# Designing a nanobody against an anti-sigma factor antagonist

The target is an anti-sigma factor antagonist from Candidatus Schekmanbacteria.

Target sequence: MEELNKIKKSKQGIFSIVSVSDAIVEDVASEFQKAVSESLERGEVKIILDLTSVPFISSKGLEILLEMHKESQKKGGGIKIASPSEICVDIFYATHLANSLEIYSDIESARRSFL

Starting nanobody, numbered sequentially along the chain: QVQLVESGGGLVQAGGSLRLSCAASGRTSSIVSLGWFRQAPGKERDIVAAIALRSGYIYYADSVKGRFTISRDNAKNTVYLQMNSLKPEDTAVYYCNAQTRRPDTLSAEDSWGQGTQVTVSS

Structure prediction before any mutation:
């Protein structure tokens, strides 16, 4: 089983923070999906996705993100986006995913939105 | 659907230059980003450079900043990668990527070229 070198998880109270340190494409997208799924299985349903170090997200990555967000919502939570790069923001708007996702400038703002 | 065809790869000595081209055809008006990725043997496919078409923002991987330049020709639906000061570490198959908005859903699609080999000898 491959190690999750690009994905880091941490907790702040009832929130799970998932930080990605590379473009969300191919294997990284699969590792992201696995990391979120594991959090949901443990009942950690309020997730902040930290995109500070993510230069790009592929269409597969967007599909996974939306799917995981919907699964989290079914369990009473959701995925909120923090600190996306300018390219990722453009992609979210150009693909209309910004209509389905809450996007915040930083982790603190995203954390507050759950309260 | 968008089809992508790369060209311009080859063998070059370290310190040399190559210019890659990627011609896009099909539903090109729905493209939201264009970029270049590369994959060395036994490695993951890594992002090299990308352009977000709405804003014009450009990203470069740290390993290529100052040496590689991504550009596009809107009239020809073509994206280019000018690679200068090439190093053996740049040896890889280079892939063009387009991300497109699907017209009837809130979703997107990745399109990839077949790849073009770049080999940099020492």
């Amino acid at each position: 089983m491959e190690e999750l070198n690009k994905i880091k998880k941490s907790k702040q109270g009832i929130f799970s923070i998932v930080s990605v340190s590379d473009a969300i494409v191919e294997d990284v997208a699969s590792e992201f999906q696995k990391a979120v799924s594991e959090s949901l299985e443990r009942g950690e349903v309020k997730i902040i996705l930290d995109l500070t170090s993510v230069p790009f997200i592929s269409s597969k990555g967007l599909e996974i993100l939306l799917e995981m967000h919907k699964e989290s919502q079914k369990k009473g939570g959701g995925i909120k986006i923090a600190s996306p790069s300018e390219i990722c923001v453009d992609i979210f708007y150009a693909t209309h995913l910004a209509n389905s996702l809450e996007i915040y400038s930083d982790i603190e703002s995203a954390r507050r939105s759950f309260l | 659907q968008v089809q992508l065809v790369e060209s311009g790869g080859g063998l070059v000595q370290a310190g040399g230059s190559l210019r890659l081209s990627c011609a896009a055809s099909g539903r090109t008006s729905s493209i939201v980003s264009l970029g270049w990725f590369r994959q060395a043997p036994g490695k993951e496919r890594d992002i090299v450079a990308a352009i977000a078409l709405r804003s014009g923002y450009i990203y470069y991987a740290d390993s290529v900043k100052g040496r590689f330049t991504i550009s596009r020709d809107n009239a020809k639906n073509t994206v280019y990668l000018q690679m200068n000061s090439l190093k053996p570490e740049d040896t890889a198959v280079y892939y063009c990527n387009a991300q497109t908005r699907r017209p009837d859903t809130l979703s997107a699609e990745d399109s990839w070229g077949q790849g073009t080999q770049v080999t940099v000898s020492s």

All structures and binding outcomes here are computed predictions, not assay results.

## 1. S55T + S107G + E109T

S55T + S107G + E109T reads as a probable gain in predicted affinity, and the variant becomes the incumbent. In CDR2, T55 keeps a hydrogen bond to target D90 and trades a second, backbone one for packing. In CDR3, S107 only grazes target T95, whereas G107 forms a backbone-to-backbone hydrogen bond with it, perhaps because glycine lets the loop bend more freely. T109 retains the backbone bond to target S59. The three contributions cannot be separated here.

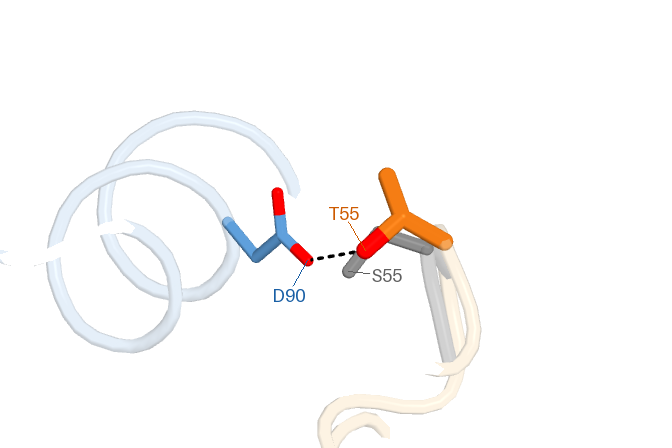
S55T beside target D90, with the old side chain gray, the new one orange and the target blue. Only one of the repeated predictions is pictured each time, with dashes for its possible hydrogen bonds; the text follows the consensus of the predictions, so the two can differ.

## 2. L106S

The modelled grip of the L106S variant neither tightens nor loosens, so the incumbent stays. In CDR3, L106 rests against target L66 and H96. Serine gives up L66 but still touches H96 and hydrogen-bonds to its backbone, apparently an even exchange.

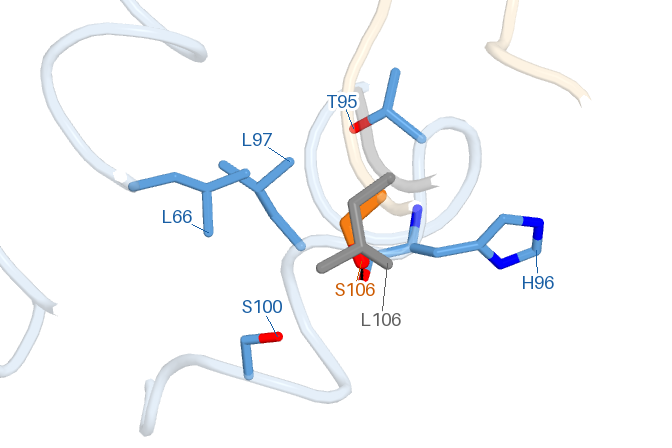
L106S with target L66, T95, H96, L97 and S100.

## 3. Q99N + L106A + A108T

If you make Q99N + L106A + A108T, predicted binding falls sharply, and the incumbent remains. The variant has no reliably modelled position on the target, so only the old CDR3 contacts offer clues. Q99 hydrogen-bonds to target S59 and the I57 backbone, which the shorter asparagine may not reach. Alanine removes most of the side chain at 106, while threonine adds a branch at 108, near target S59, L62 and T95. Any of these could contribute.

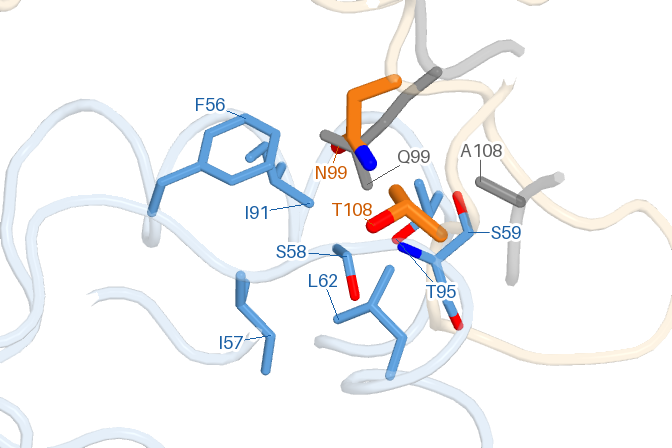
Q99N + A108T laid onto the earlier design's pose, among target F56, I57, S58, S59, L62, I91 and T95.

## 4. T109H

For T109H, the computed verdict is neutral, and threonine is kept. Histidine only brushes target S59, losing the backbone hydrogen bond, and the binder's neighboring D110 loses its bond to the target K60 backbone. Neither bond seems essential.

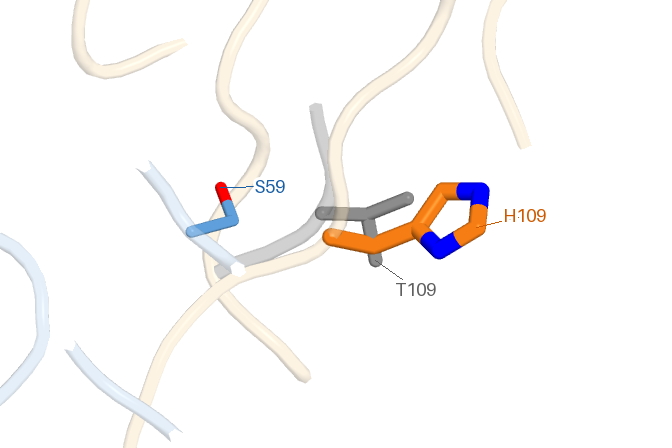
T109H beside target S59.

## 5. L106F

If L106F goes ahead, the incumbent is predicted to be matched as a binder, so the change is not adopted. Phenylalanine meets the same target residues as leucine, L66 and H96. There appears to be room for a ring here, but no reward for it.

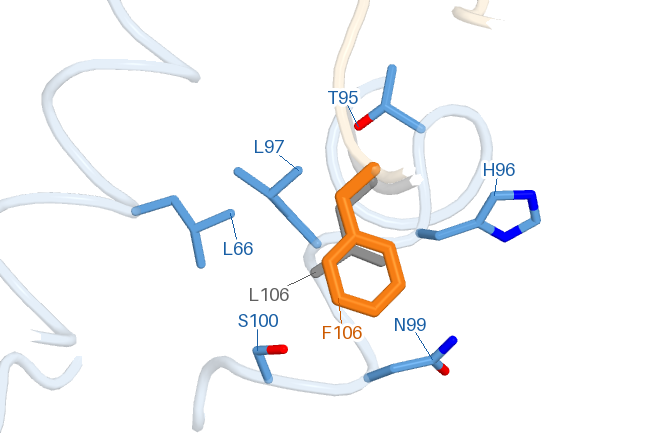
L106F with target L66, T95, H96, L97, N99 and S100.

## 6. A108N

With A108N, the binder is expected to bind less avidly, and alanine stays. A108 lightly touches target S59, L62 and T95. Asparagine presses more closely against S59 and T95, but the binder's adjacent G107 loses its backbone bond to T95. The larger side chain may be nudging the loop out of position.

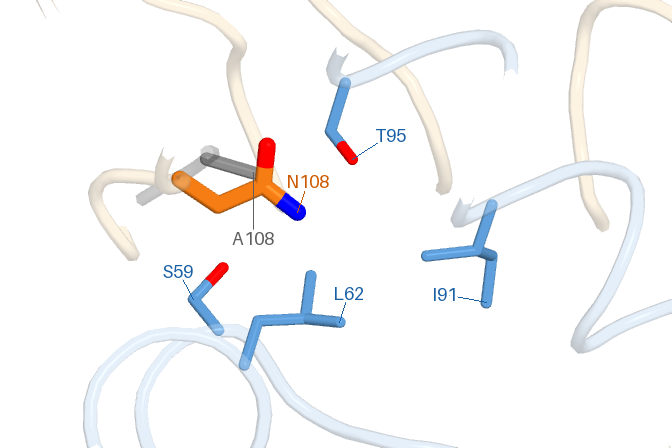
A108N among target S59, L62, I91 and T95.

## 7. T55S

T55S reads as no real difference in predicted affinity, and T55 is retained. Serine recovers the backbone bond to target D90 and gives up threonine's packing, while either hydroxyl can bond to the carboxylate. This reversal suggests that the first variant owes its gain mainly to its CDR3 changes.

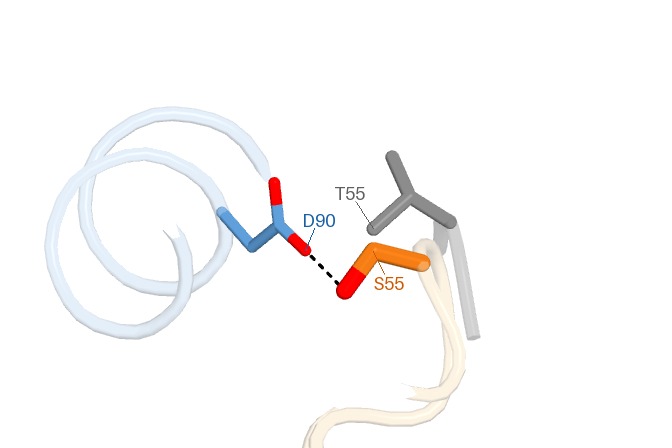
T55S beside target D90.

## 8. Q99F + G107S + D110Y

The predicted grip of the Q99F + G107S + D110Y variant loosens greatly, leaving the incumbent in place. No dependable bound arrangement emerges. All three original residues make hydrogen bonds to the target: Q99 to I57 and S59, G107 to T95, and D110 to S59 and K60. Two bulky rings and the loss of glycine's flexibility could disrupt this network, though no single change can be blamed.

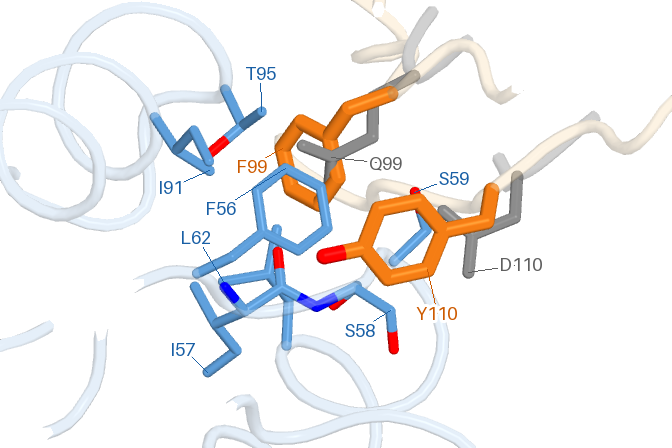
Q99F + D110Y laid onto the earlier design's pose, among target F56, I57, S58, S59, L62, I91 and T95.

## 9. Y59F + L106I + A108L

Making Y59F + L106I + A108L sends predicted binding far down, and the variant is discarded. In CDR2, F59 keeps tyrosine's contacts with target P55 and I87. I106 shifts from target L66 and H96 to L97, and L108 lies against target L62 and T95 with a backbone bond to S59. Meanwhile, the binder's Q99 loses its hold on target S58 and S59. The pattern suggests a displaced CDR3, possibly from bulk at 108.

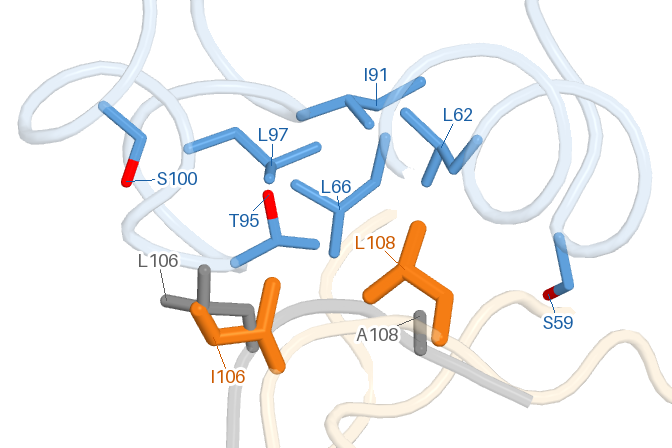
L106I + A108L with target S59, L62, L66, I91, T95, L97 and S100.

## 10. A108I

The computed verdict on A108I is a large loss, so alanine again stays. Isoleucine makes fuller contact with target S59, L62 and T95, and the binder's R102 gains a salt bridge to target E63. Farther away, however, binder F37, A52 and R54 lose packing against target V25, I87 and D90, respectively. A larger residue at 108 seems to act as a wedge, adding local contact while unsettling the wider fit.

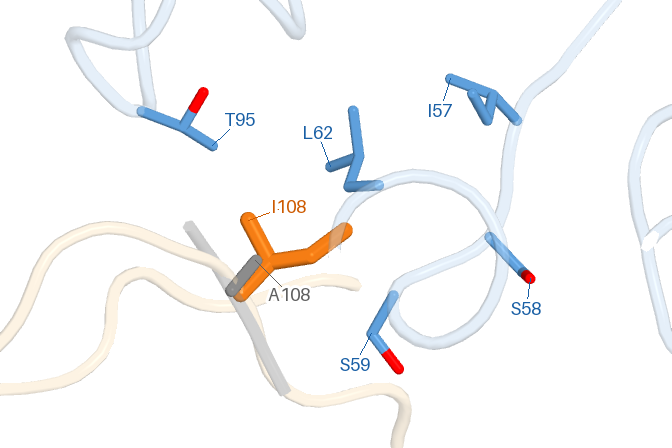
A108I among target I57, S58, S59, L62 and T95.

## 11. Y57L

Once Y57L is made, the incumbent is predicted to be outperformed, and this variant replaces it. Both side chains lie against target E86 and I87 from CDR2. Leucine may suit the nonpolar parts of these helical residues better than a rigid ring does. The contacts alone do not explain the gain, since several elsewhere are lost.

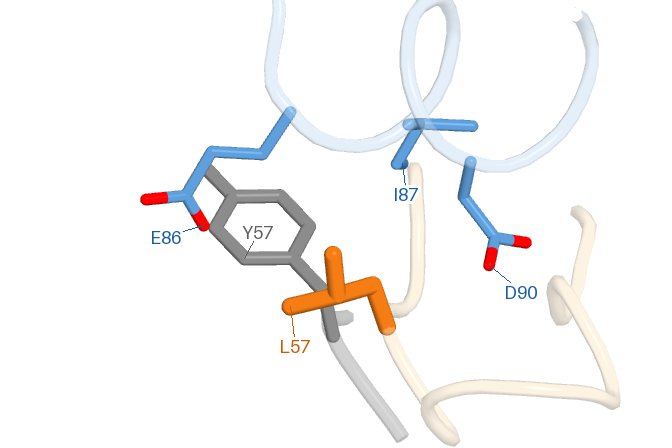
Y57L with target E86, I87 and D90.

## 12. V32I + L57Y + T100E

With V32I + L57Y + T100E, the modelled binder holds the target far less avidly, and the incumbent stands. In CDR1, I32 keeps valine's contact with target A94 but loses T95. Y57 touches target E86 without I87, and CDR3 position 100 has no lasting target contact before or after. Undoing the favorable leucine probably explains part of the drop, but the other changes may add to it.

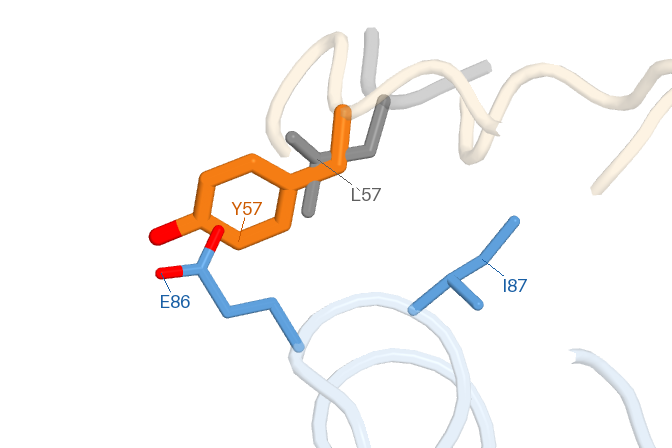
L57Y beside target E86 and I87.

## 13. A50Y + I58W + R102H

A50Y + I58W + R102H reads as a large loss in predicted affinity and is set aside. Y50 meets target F56 just as alanine does, while W58 and H102 lose faint contacts with target I87 and E63, respectively. Two large rings may crowd CDR2, but these modest contact differences leave the size of the loss unexplained.

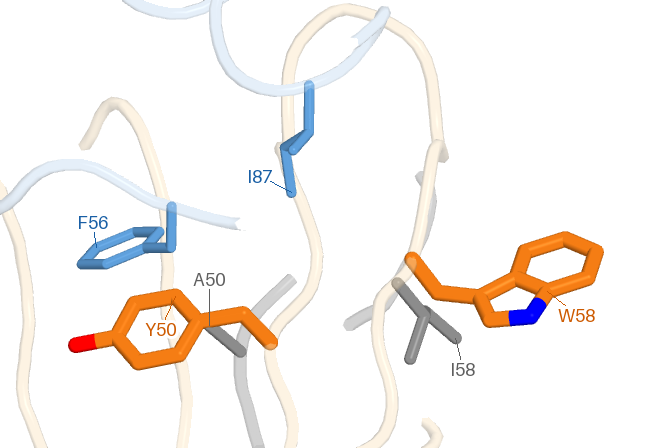
A50Y + I58W with target F56 and I87.

## 14. L106N

The computed grip of the L106N variant is about the same, and the incumbent keeps leucine. Asparagine leaves target L66, stays against H96, and hydrogen-bonds to S100 and the H96 backbone. As with serine, polar bonds appear to compensate for lost hydrophobic contact.

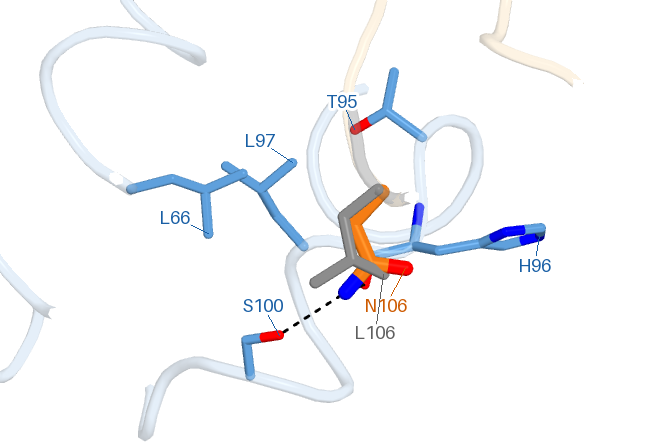
L106N with target L66, T95, H96, L97 and S100.

## 15. R101K + A108L + D110N

If you make R101K + A108L + D110N, predicted binding drops steeply, so none is carried forward. The variant cannot be placed on the target with confidence. In the incumbent, R101 only skims target A94 and H96, while D110 hydrogen-bonds to target S59 and K60. Neutral asparagine could weaken those bonds, and leucine again enlarges position 108. Both are plausible causes, and neither is isolated.

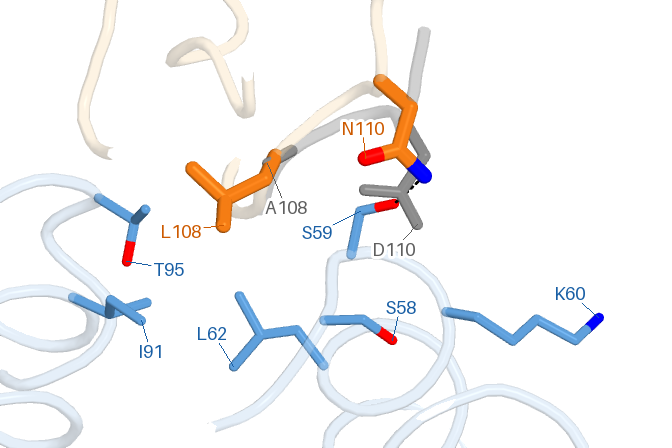
A108L + D110N among target S58, S59, K60, L62, I91 and T95.

## 16. Q99M + T100I + L106N

For Q99M + T100I + L106N, the computed verdict is a gain, making this the new incumbent. M99 gives up glutamine's bond to the target I57 backbone, keeps S58, and reaches L62 and I91, hydrophobic partners that suit a flexible, nonpolar chain. I100 makes no persistent target contact, and N106 touches target H96 and bonds to S100. Because L106N alone is neutral, methionine is an attractive explanation, but an indirect effect of I100 remains possible.

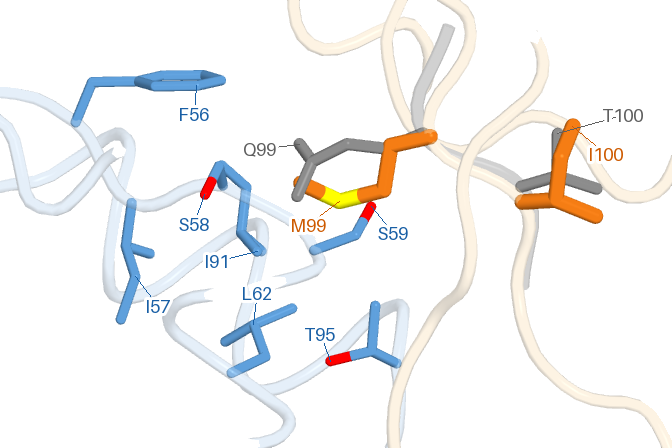
Q99M + T100I with target F56, I57, S58, S59, L62, I91 and T95.

## 17. L57F

If L57F goes ahead, the incumbent is expected to remain the better binder, so leucine stays. Phenylalanine touches the same target residues, E86 and I87, and the contacts do not reveal the cause. With both tyrosine and phenylalanine trailing leucine, the site appears to prefer a smaller, aliphatic shape.

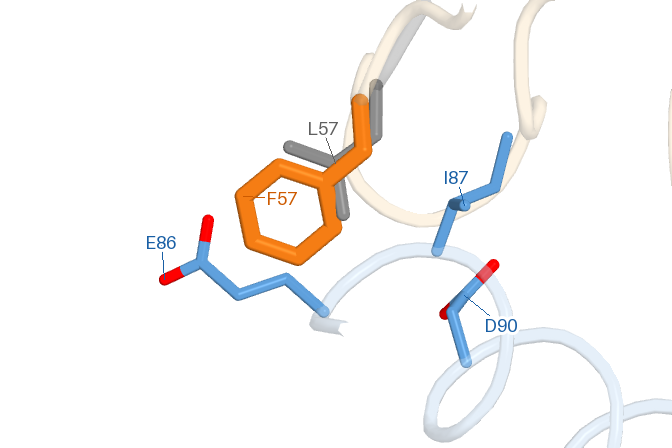
L57F with target E86, I87 and D90.

## 18. Y59F + G107Y + D110E

With Y59F + G107Y + D110E, the binder is predicted to bind much less avidly, and the incumbent is kept. F59 preserves contact with target P55 and F56. Y107 reaches target L66 but loses glycine's backbone bond to T95, and the longer E110 touches target S59 without aspartate's hydrogen bond. The two missing bonds are likely culprits, although the changes are not tested separately.

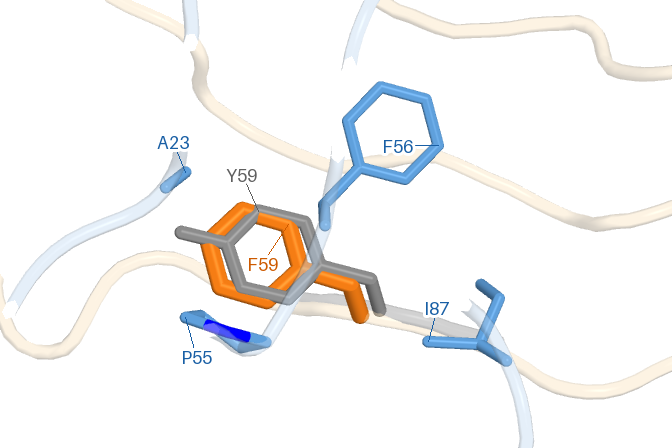
Y59F with target A23, P55, F56 and I87.

## The resulting design

The best design overall is variant 16, which carries S55T + Y57L + Q99M + T100I + L106N + S107G + E109T. It has a confidently modelled interface and is predicted to bind far better than the starting nanobody.

Final sequence: QVQLVESGGGLVQAGGSLRLSCAASGRTSSIVSLGWFRQAPGKERDIVAAIALRTGLIYYADSVKGRFTISRDNAKNTVYLQMNSLKPEDTAVYYCNAMIRRPDTNGATDSWGQGTQVTVSS

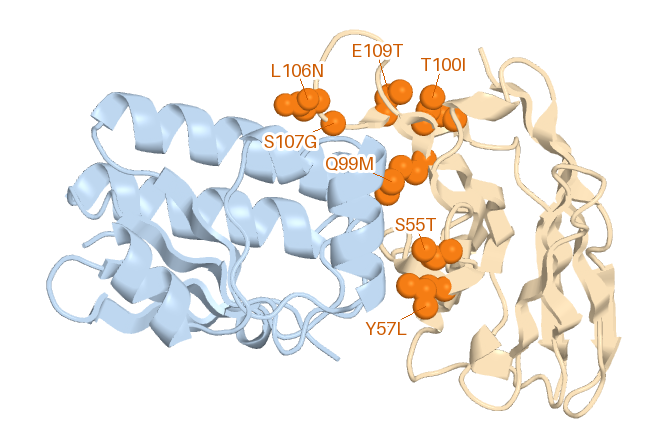
The whole final complex, with the target pale blue, the binder pale orange and side chains that differ from the start as orange spheres.

## What the target wants from a binder

In CDR3, the predictions favor a compact loop lying close to target S59 and T95. The best design uses G107 for a backbone bond to T95, a small alanine at 108, and D110 for a hydrogen bond to S59. Methionine at 99, introduced together with I100 and N106, reaches target L62 and I91. Position 106 accepts polar or hydrophobic side chains, and 109 accepts threonine or histidine.

In CDR2, the predictions favor leucine at 57 against target E86 and I87, and a small hydroxyl side chain at 55 beside the salt bridge from binder R54 to target D90. Binder F37, I47, A50 and Y59 supply nonpolar contact with the target patch of V25, P55 and F56, while binder V32 covers target A94 and T95.

The clearest things to avoid are larger residues at 108 and aromatic rings at 57. Replacing G107 or D110, or adding bulk at 50 and 58, also looks unfavorable, though that evidence comes only from combined changes. In these models, extra local contact is no advantage if it disturbs the fit of the surrounding loops.